# Designing an antibody Fv against a DUF3221 protein

The target is a DUF3221 domain-containing protein from Paenibacillaceae, and the site lies mostly on its strands and loops.

Target sequence: MYRFLVILILVILLSSCNKTNGEEFTISGKVTAIDAKNHYVYVDNQGPIKYKDYNELEIGQRVTFVLYSKSKDDLWDPKLIKIKSFKSP

Starting Fv: VH: EVQLVESGGGLVQPGGSLRLSCEASEITLSDYGMNWVRQAPGKGLEWVSIILKSGKTYYADSVKGRFTISRDNSKNTMYLQMNSLRAEDTAVYYCARLNRFNVIDFWGQGTLVTVSS VL: QSVLTQPPSVSAAPGQKVTISCSGSSSNDDDPLVSWYQQLPGTAPKLLIYDNSFRASGIPDRFSGSKSGTSATLGITGLQTGDEADYYCGTMLPSEKRYVFGGGTKLTVL

Co-folded model of the target and the binder:
Amino acid sequence: MYRFLVILILVILLSSCNKTNGEEFTISGKVTAIDAKNHYVYVDNQGPIKYKDYNELEIGQRVTFVLYSKSKDDLWDPKLIKIKSFKSP
Amino acid sequence: EVQLVESGGGLVQPGGSLRLSCEASEITLSDYGMNWVRQAPGKGLEWVSIILKSGKTYYADSVKGRFTISRDNSKNTMYLQMNSLRAEDTAVYYCARLNRFNVIDFWGQGTLVTVSS
Amino acid sequence: QSVLTQPPSVSAAPGQKVTISCSGSSSNDDDPLVSWYQQLPGTAPKLLIYDNSFRASGIPDRFSGSKSGTSATLGITGLQTGDEADYYCGTMLPSEKRYVFGGGTKLTVL
Repeated sequence: MYRFLVILILVILLSSCNKTNGEEFTISGKVTAIDAKNHYVYVDNQGPIKYKDYNELEIGQRVTFVLYSKSKDDLWDPKLIKIKSFKSP
Repeated sequence: EVQLVESGGGLVQPGGSLRLSCEASEITLSDYGMNWVRQAPGKGLEWVSIILKSGKTYYADSVKGRFTISRDNSKNTMYLQMNSLRAEDTAVYYCARLNRFNVIDFWGQGTLVTVSS
Repeated sequence: QSVLTQPPSVSAAPGQKVTISCSGSSSNDDDPLVSWYQQLPGTAPKLLIYDNSFRASGIPDRFSGSKSGTSATLGITGLQTGDEADYYCGTMLPSEKRYVFGGGTKLTVL
């Protein structure tokens, strides 16, 4: 089927979006907090990660997020960090 | 567990130099902003310097021109080169990780620098 | 240059509650997120609270944080003698290209 082709196209499109001084990075670990009001998830005390399916997660669940930062110096403004993908083992 | 281990502290004369090291385990240092924070005896915490993931560096005004932060990625080690040391630089020096969300979430045990005649 | 102001000391009896304030000065940074650190005697600081109100892993729920405007507060209930420590607030200030700590608050449990 076209699953690998679709995944490859999505990766290529995401990489093209990242040409503008962006960077992808991965956060893997345990969900340590969920803010249901704002749809935020925190992984090993790292967040906020806005995730539409926050309500399918539980504290202590192991997860992997692939995130995107608009700037390589993004440590100065965490609001520039956006979710790219999610995986649960 | 993430561990940060400082070394290189000691007794040094005013005007002298010293190089501190911070070796990390369980993380790749170059993926994070890494900080030096110092604490003079009986005093509070004072931020000293940061090296960002990009390699850009920033310093507190009290140390600009005298201190240089650097890292060696092949050794997973951060350094603080301290020159023209003064009595007021006497402190315990901590290395500290800034996570990708601007939180200092891990600290080393500290290394003591004493600047005295 | 922005400053975080804390009371120099607070005290309360075992089992009681205490709050520690952290007040910011004016800053070009929009709504900075505050962290709290515990430093037990003779030890390195440890993260207690991040993002104003979230406990770090392993921190008991008798520690709490909140923020209103430029003022952040650390709350500690059910005080124990082992809570005797120095407490620091801290934040990243991107517009100033630095991290800043409050002056610290010594908690005495008596």

Binder residues carry H: (heavy) or L: (light), target residues have no prefix, and numbering is sequential along each chain. All structures and effects on binding are computed, not measured.

Initially, CDR-H3 rests H:F101 on Q46, G47, P48 and I81, CDR-H2 reaches the acidic E23 and D73, and L:Y50 lies against Y42 and N45. Each round starts from, and is compared with, the best design so far.

## CDR-H2 and CDR-L2

Round 1 makes the replacements H:L29I and H:K56N, and predicted binding improves. H:K56 trades its salt bridge with D73 for an asparagine hydrogen bond to D74. H:L52 and H:S54 also engage D74, and H:Y32 settles against F25. H:29 has no consistent contact either way, but an indirect contribution remains possible. Both replacements carry forward.

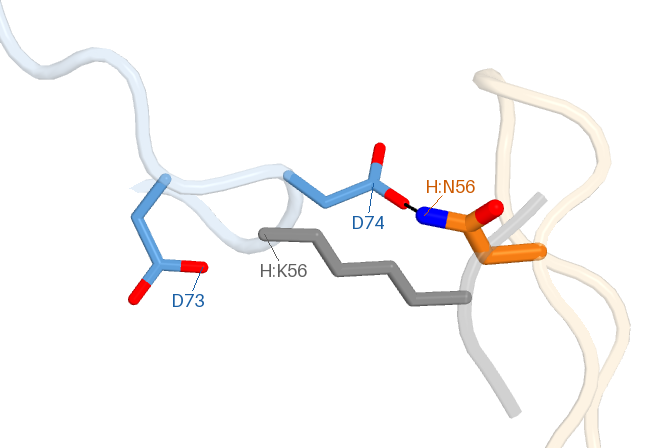
H:K56N beside D73 and D74, with the old side chain gray, the new one orange and target residues blue. Dashes in these pictures mark polar contacts in a single prediction; the text follows the consensus of the predictions, so the two can differ.

Round 2 puts H:L98E and L:D51Q on the binder, and computed binding stays about level. H:98 still only grazes L75. The longer glutamine leans on Y42 and hydrogen-bonds to the G47 backbone, but the Fv shifts and H:Y32 leaves F25. Gains and losses may cancel, and neither replacement is kept.

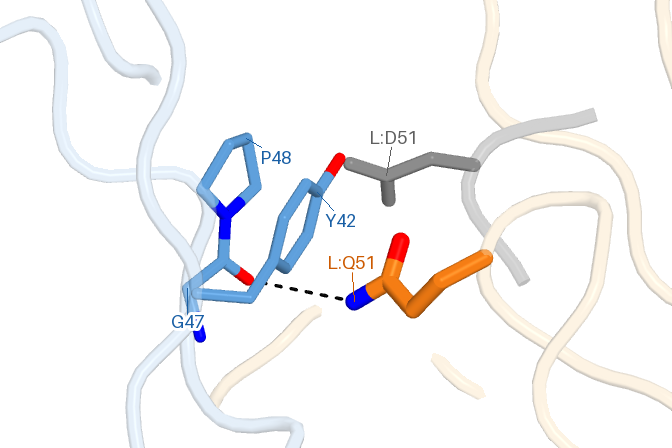
L:D51Q with Y42, G47 and P48.

## CDR-H3 and CDR-H1

In round 3, H:F101W with L:D31Y is predicted to destabilize the complex. The phenylalanine touches Q46 through I49, L67 and I81. Tryptophan keeps only Q46 and G47 of these, meeting I27 and W76 in a shifted pose, so it may be too bulky. L:D31's faint contact with K79 also disappears.

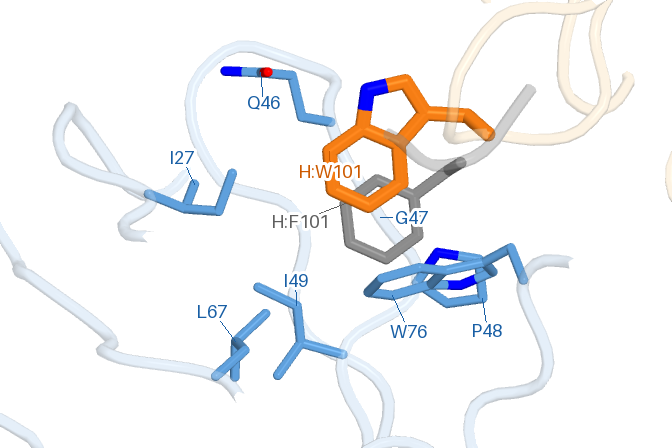
H:F101W among I27, Q46, P48, L67 and W76.

Round 4's pair, H:S54E and H:F101Y, appears detrimental to modelled binding. The pose moves, and tyrosine loses P48, I49, L67 and I81, perhaps because its hydroxyl suits that nonpolar patch poorly. The glutamate hydrogen-bonds to the D74 backbone but brings like charges together, so either replacement could be responsible.

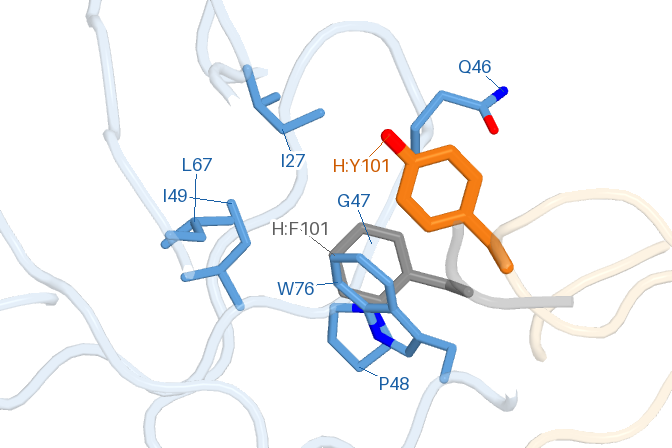
H:F101Y among Q46, G47, I49, L67 and W76.

According to the prediction, H:Y32W in round 5 makes the binder worse at holding the target. Tyrosine rests on F25, whereas tryptophan merely brushes Q46. H:N56 also loses its bond to D74, and H:F101 loses L67. As the only replacement, the larger ring apparently unsettles more than its own contact.

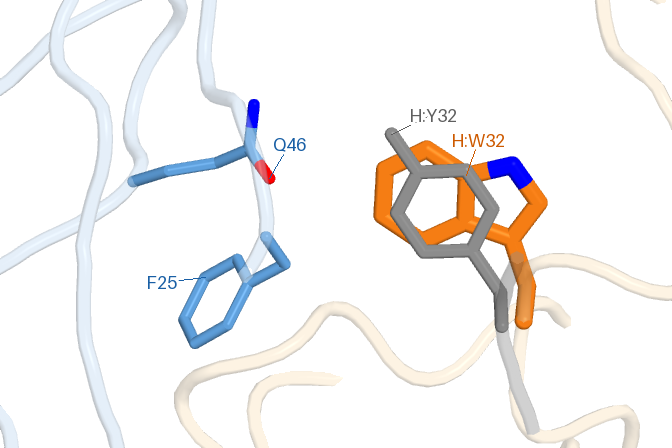
H:Y32W with F25 and Q46.

Round 6 tries H:F101L with L:P94A, which basically pushes predicted binding far downward. No reliable pose emerges, so the new contacts are unknown. The proline only skims L75, which makes the loss of the well-packed aromatic ring the likelier cause.

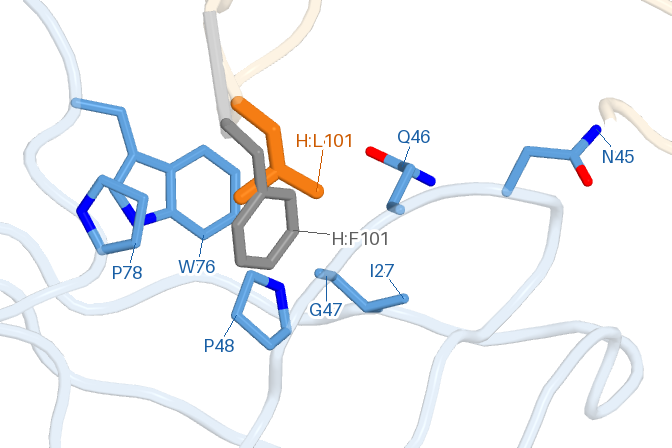
H:F101L with Q46, G47, P48 and W76.

After H:D31K and H:R100K in round 7, expected binding is reduced. H:31 comes off F25. At H:100, lysine keeps the positive charge yet loses arginine's salt bridge with E23 and most of its packing against F25 and W76. The pose shifts, and poorer coverage of these aromatics may be the cost.

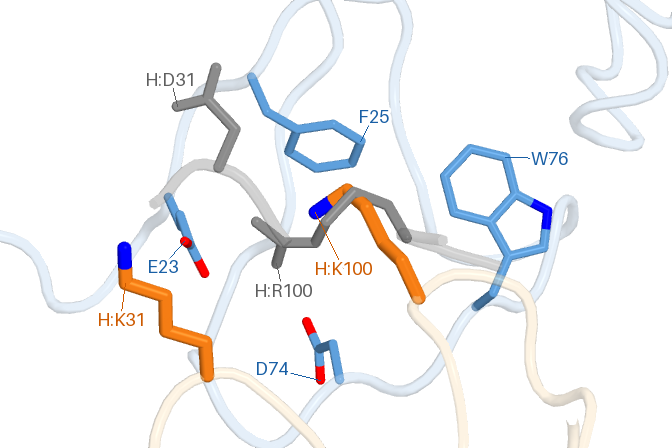
H:R100K and H:D31K with E23, F25, D74 and W76.

Round 8 introduces H:F101N and L:A56L, and computed binding is sharply down. The Fv cannot be placed with confidence. A small polar amide is probably a poor substitute for phenylalanine against I49, L67 and I81, though added bulk at L:56, previously just touching N45, could contribute.

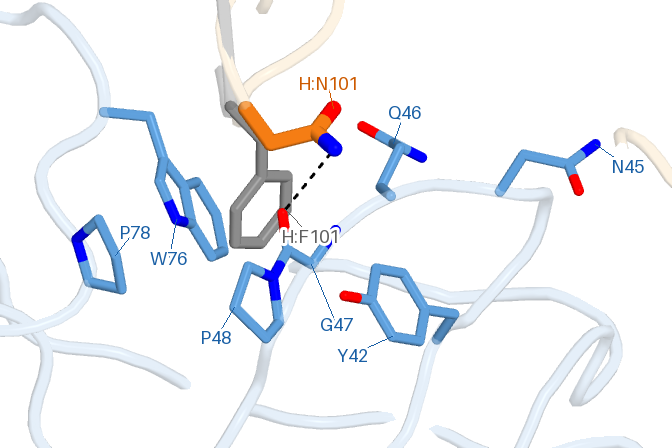
H:F101N with Q46, G47, P48 and W76.

## The light-chain surface and neighboring heavy-chain loops

In round 9, L:P94I is predicted to stabilize the complex. Where proline hardly reaches L75, isoleucine packs against D77, while L:K97 gains contact with L75 and L:D51 with Y42. The larger, branched side chain plausibly fills space along this target loop. It carries forward.

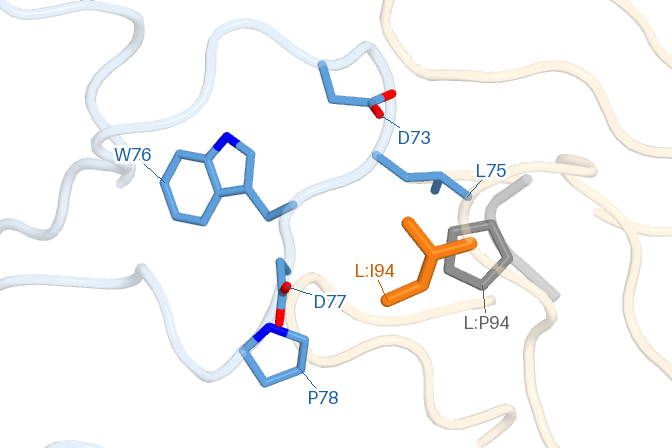
L:P94I with L75, W76, D77 and P78.

Round 10's H:L98R and L:Y50R appear highly detrimental to predicted binding. H:R98 only skims D74 and L75, adding charge with little new contact. L:R50 hydrogen-bonds to the N45 backbone but gives up the tyrosine's packing on Y42 and N45, probably a poor exchange.

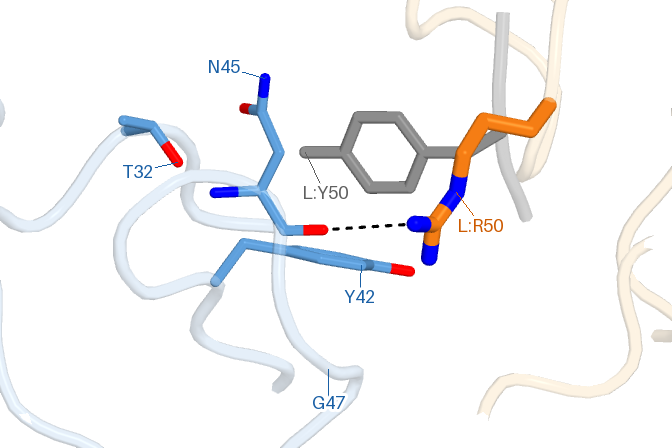
L:Y50R with T32, Y42, N45 and G47.

According to the prediction, round 11's H:K53H and L:D30W make the binder better at holding the target. H:K53 has no stable contact by now, whereas histidine packs against E23 and hydrogen-bonds to both E23 and the D74 backbone. Neither residue at L:30 makes a lasting contact. Histidine offers the visible explanation, but it is not tested alone. Both carry forward.

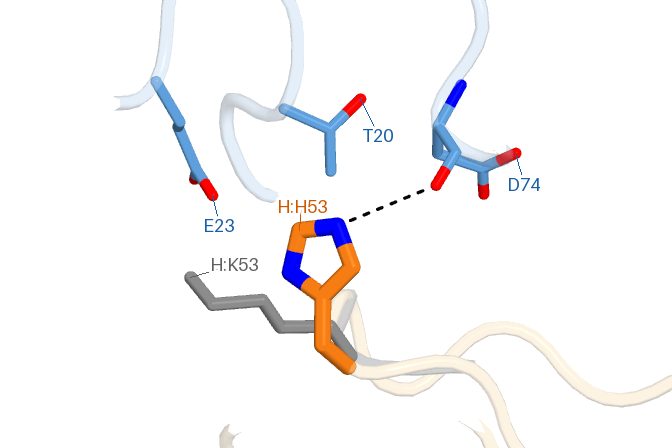
H:K53H with T20, E23 and D74, the old binder overlaid on the new pose.

Round 12 combines H:F101I and L:Y50Q, pushing modelled binding steeply downward. Two aromatic contacts are replaced together, one around P48 and one on Y42 and N45, and no trustworthy pose remains. Isoleucine is hydrophobic, but its branched shape may not substitute for a flat ring.

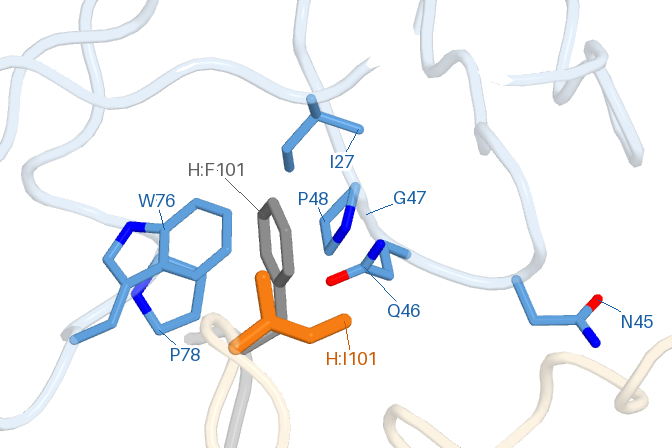
H:F101I with Q46, G47, P48 and W76.

After H:H53K and H:R100P in round 13, predicted binding is essentially unchanged. The restored lysine swaps histidine's contacts for a hydrogen bond to the E24 backbone, which cautions against crediting histidine alone for round 11. Proline covers F25 and W76 as arginine does, so charge at H:100 seems dispensable here. Neither is kept.

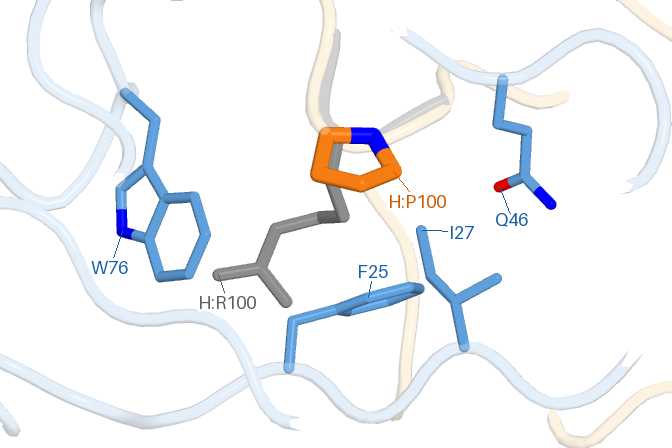
H:R100P with F25, I27, Q46 and W76.

Round 14 places L:Y50Q and L:M92F on the binder, and computed binding is down. Glutamine still lies against Y42 and N45, adding a bond to the N45 backbone, and L:92 still meets L75. The cost may lie with their neighbors: L:S57 loses a hydrogen bond to N45, and L:I94 comes off L75 and D77.

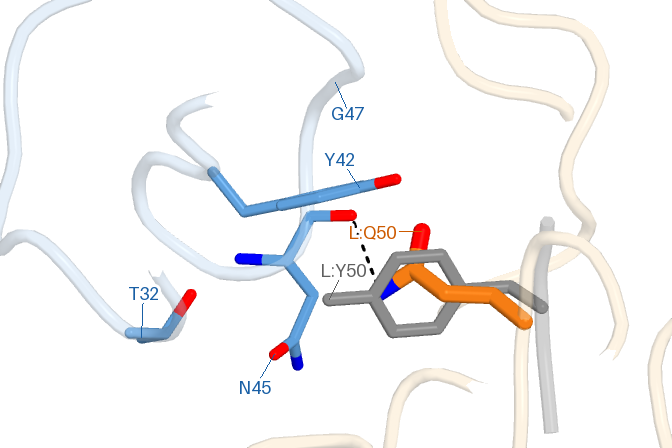
L:Y50Q with T32, Y42, N45 and G47.

In round 15, H:R100M with L:Y50I is expected to destabilize the complex. Methionine retains F25 and W76, and isoleucine retains Y42 and N45, but L:S57 again loses a hydrogen bond to N45. The repetition suggests that L:Y50 helps position this edge of the interface.

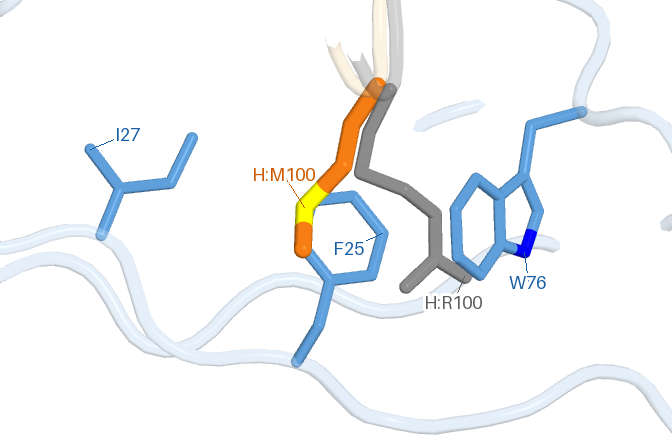
H:R100M with F25, I27 and W76.

## The flanks of CDR-H3

Round 16's H:L98N and H:N99Y appear severely detrimental to modelled binding. The original residues make only light contact, H:L98 with L75 and H:N99 with N45 and Q46, and the variant has no dependable pose. Contacts explain little here, though these positions might shape the loop that presents H:F101.

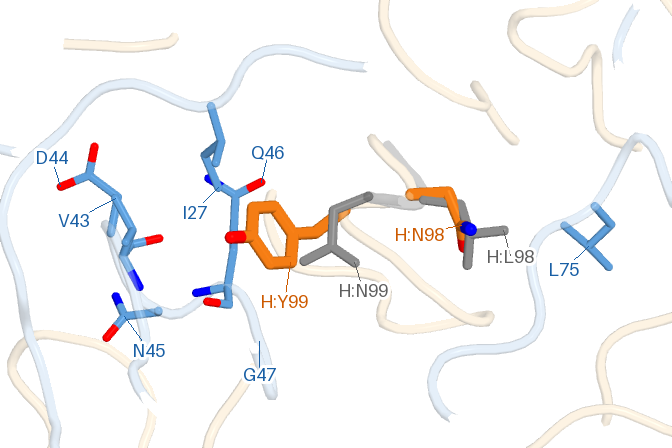
H:N99Y and H:L98N overlaid on the earlier pose, with N45, Q46 and L75.

According to the prediction, H:N99K and L:D51R in round 17 make the binder much worse at holding the target. Its placement becomes uncertain. L:D51 normally packs against and hydrogen-bonds to Y42, while H:N99 brushes N45 and Q46. Long, positive side chains may not fit these spots.

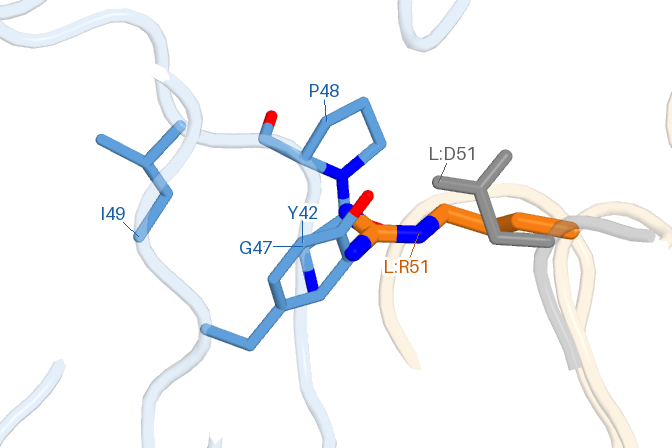
L:D51R overlaid on the earlier pose, with Y42, G47, P48 and I49.

Round 18 tries H:N102H with L:D31E, which basically pushes predicted binding far downward. Histidine keeps the hydrogen bond to the W76 backbone and adds packing on L75 and P78, yet CDR-H2 loses contacts with D74. Glutamate, despite matching aspartate's charge, loses both the salt bridge and the backbone hydrogen bond with K79. Extra size may be the problem at either position.

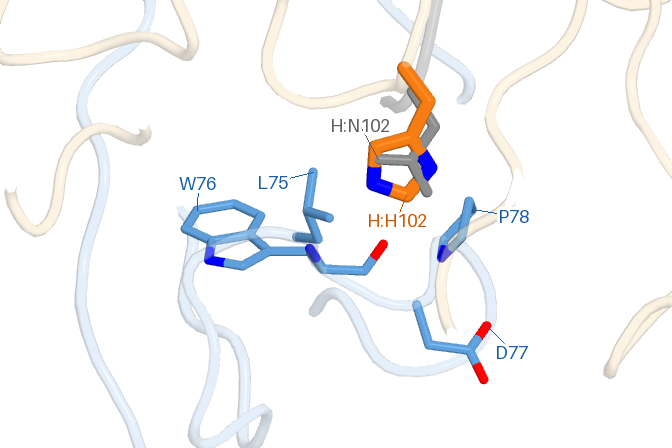
H:N102H with L75, W76, D77 and P78.

## The whole interface

The best design overall comes from round 11 and is predicted to bind far better than the start. It carries H:L29I, H:K53H, H:K56N, L:D30W and L:P94I.

Final Fv: VH: EVQLVESGGGLVQPGGSLRLSCEASEITISDYGMNWVRQAPGKGLEWVSIILHSGNTYYADSVKGRFTISRDNSKNTMYLQMNSLRAEDTAVYYCARLNRFNVIDFWGQGTLVTVSS VL: QSVLTQPPSVSAAPGQKVTISCSGSSSNDWDPLVSWYQQLPGTAPKLLIYDNSFRASGIPDRFSGSKSGTSATLGITGLQTGDEADYYCGTMLISEKRYVFGGGTKLTVL

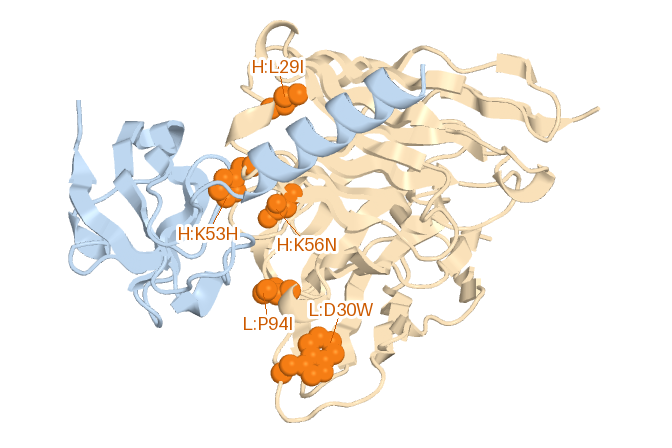
The final complex, with the target pale blue, the binder pale orange and changed side chains as orange spheres.

The predictions favor phenylalanine at H:101, against Q46 through I49, L67 and I81. Every alternative tried there lowers predicted binding, although each comes with a second replacement. They also favor tyrosine at H:32 against F25, tyrosine at L:50 against Y42 and N45, and a residue at H:100 that covers F25 and W76.

Around these, they favor neutral hydrogen-bonding side chains at H:53, H:54 and H:56 facing D74, isoleucine at L:94 beside L75 and D77, and asparagine at H:102 for the W76 backbone. Short aspartates suit L:31 and L:51, opposite K79 and Y42. They argue against a larger ring at H:32, an acid beside D74, and extra bulk at H:99 or H:102, though only the first of these is tested alone.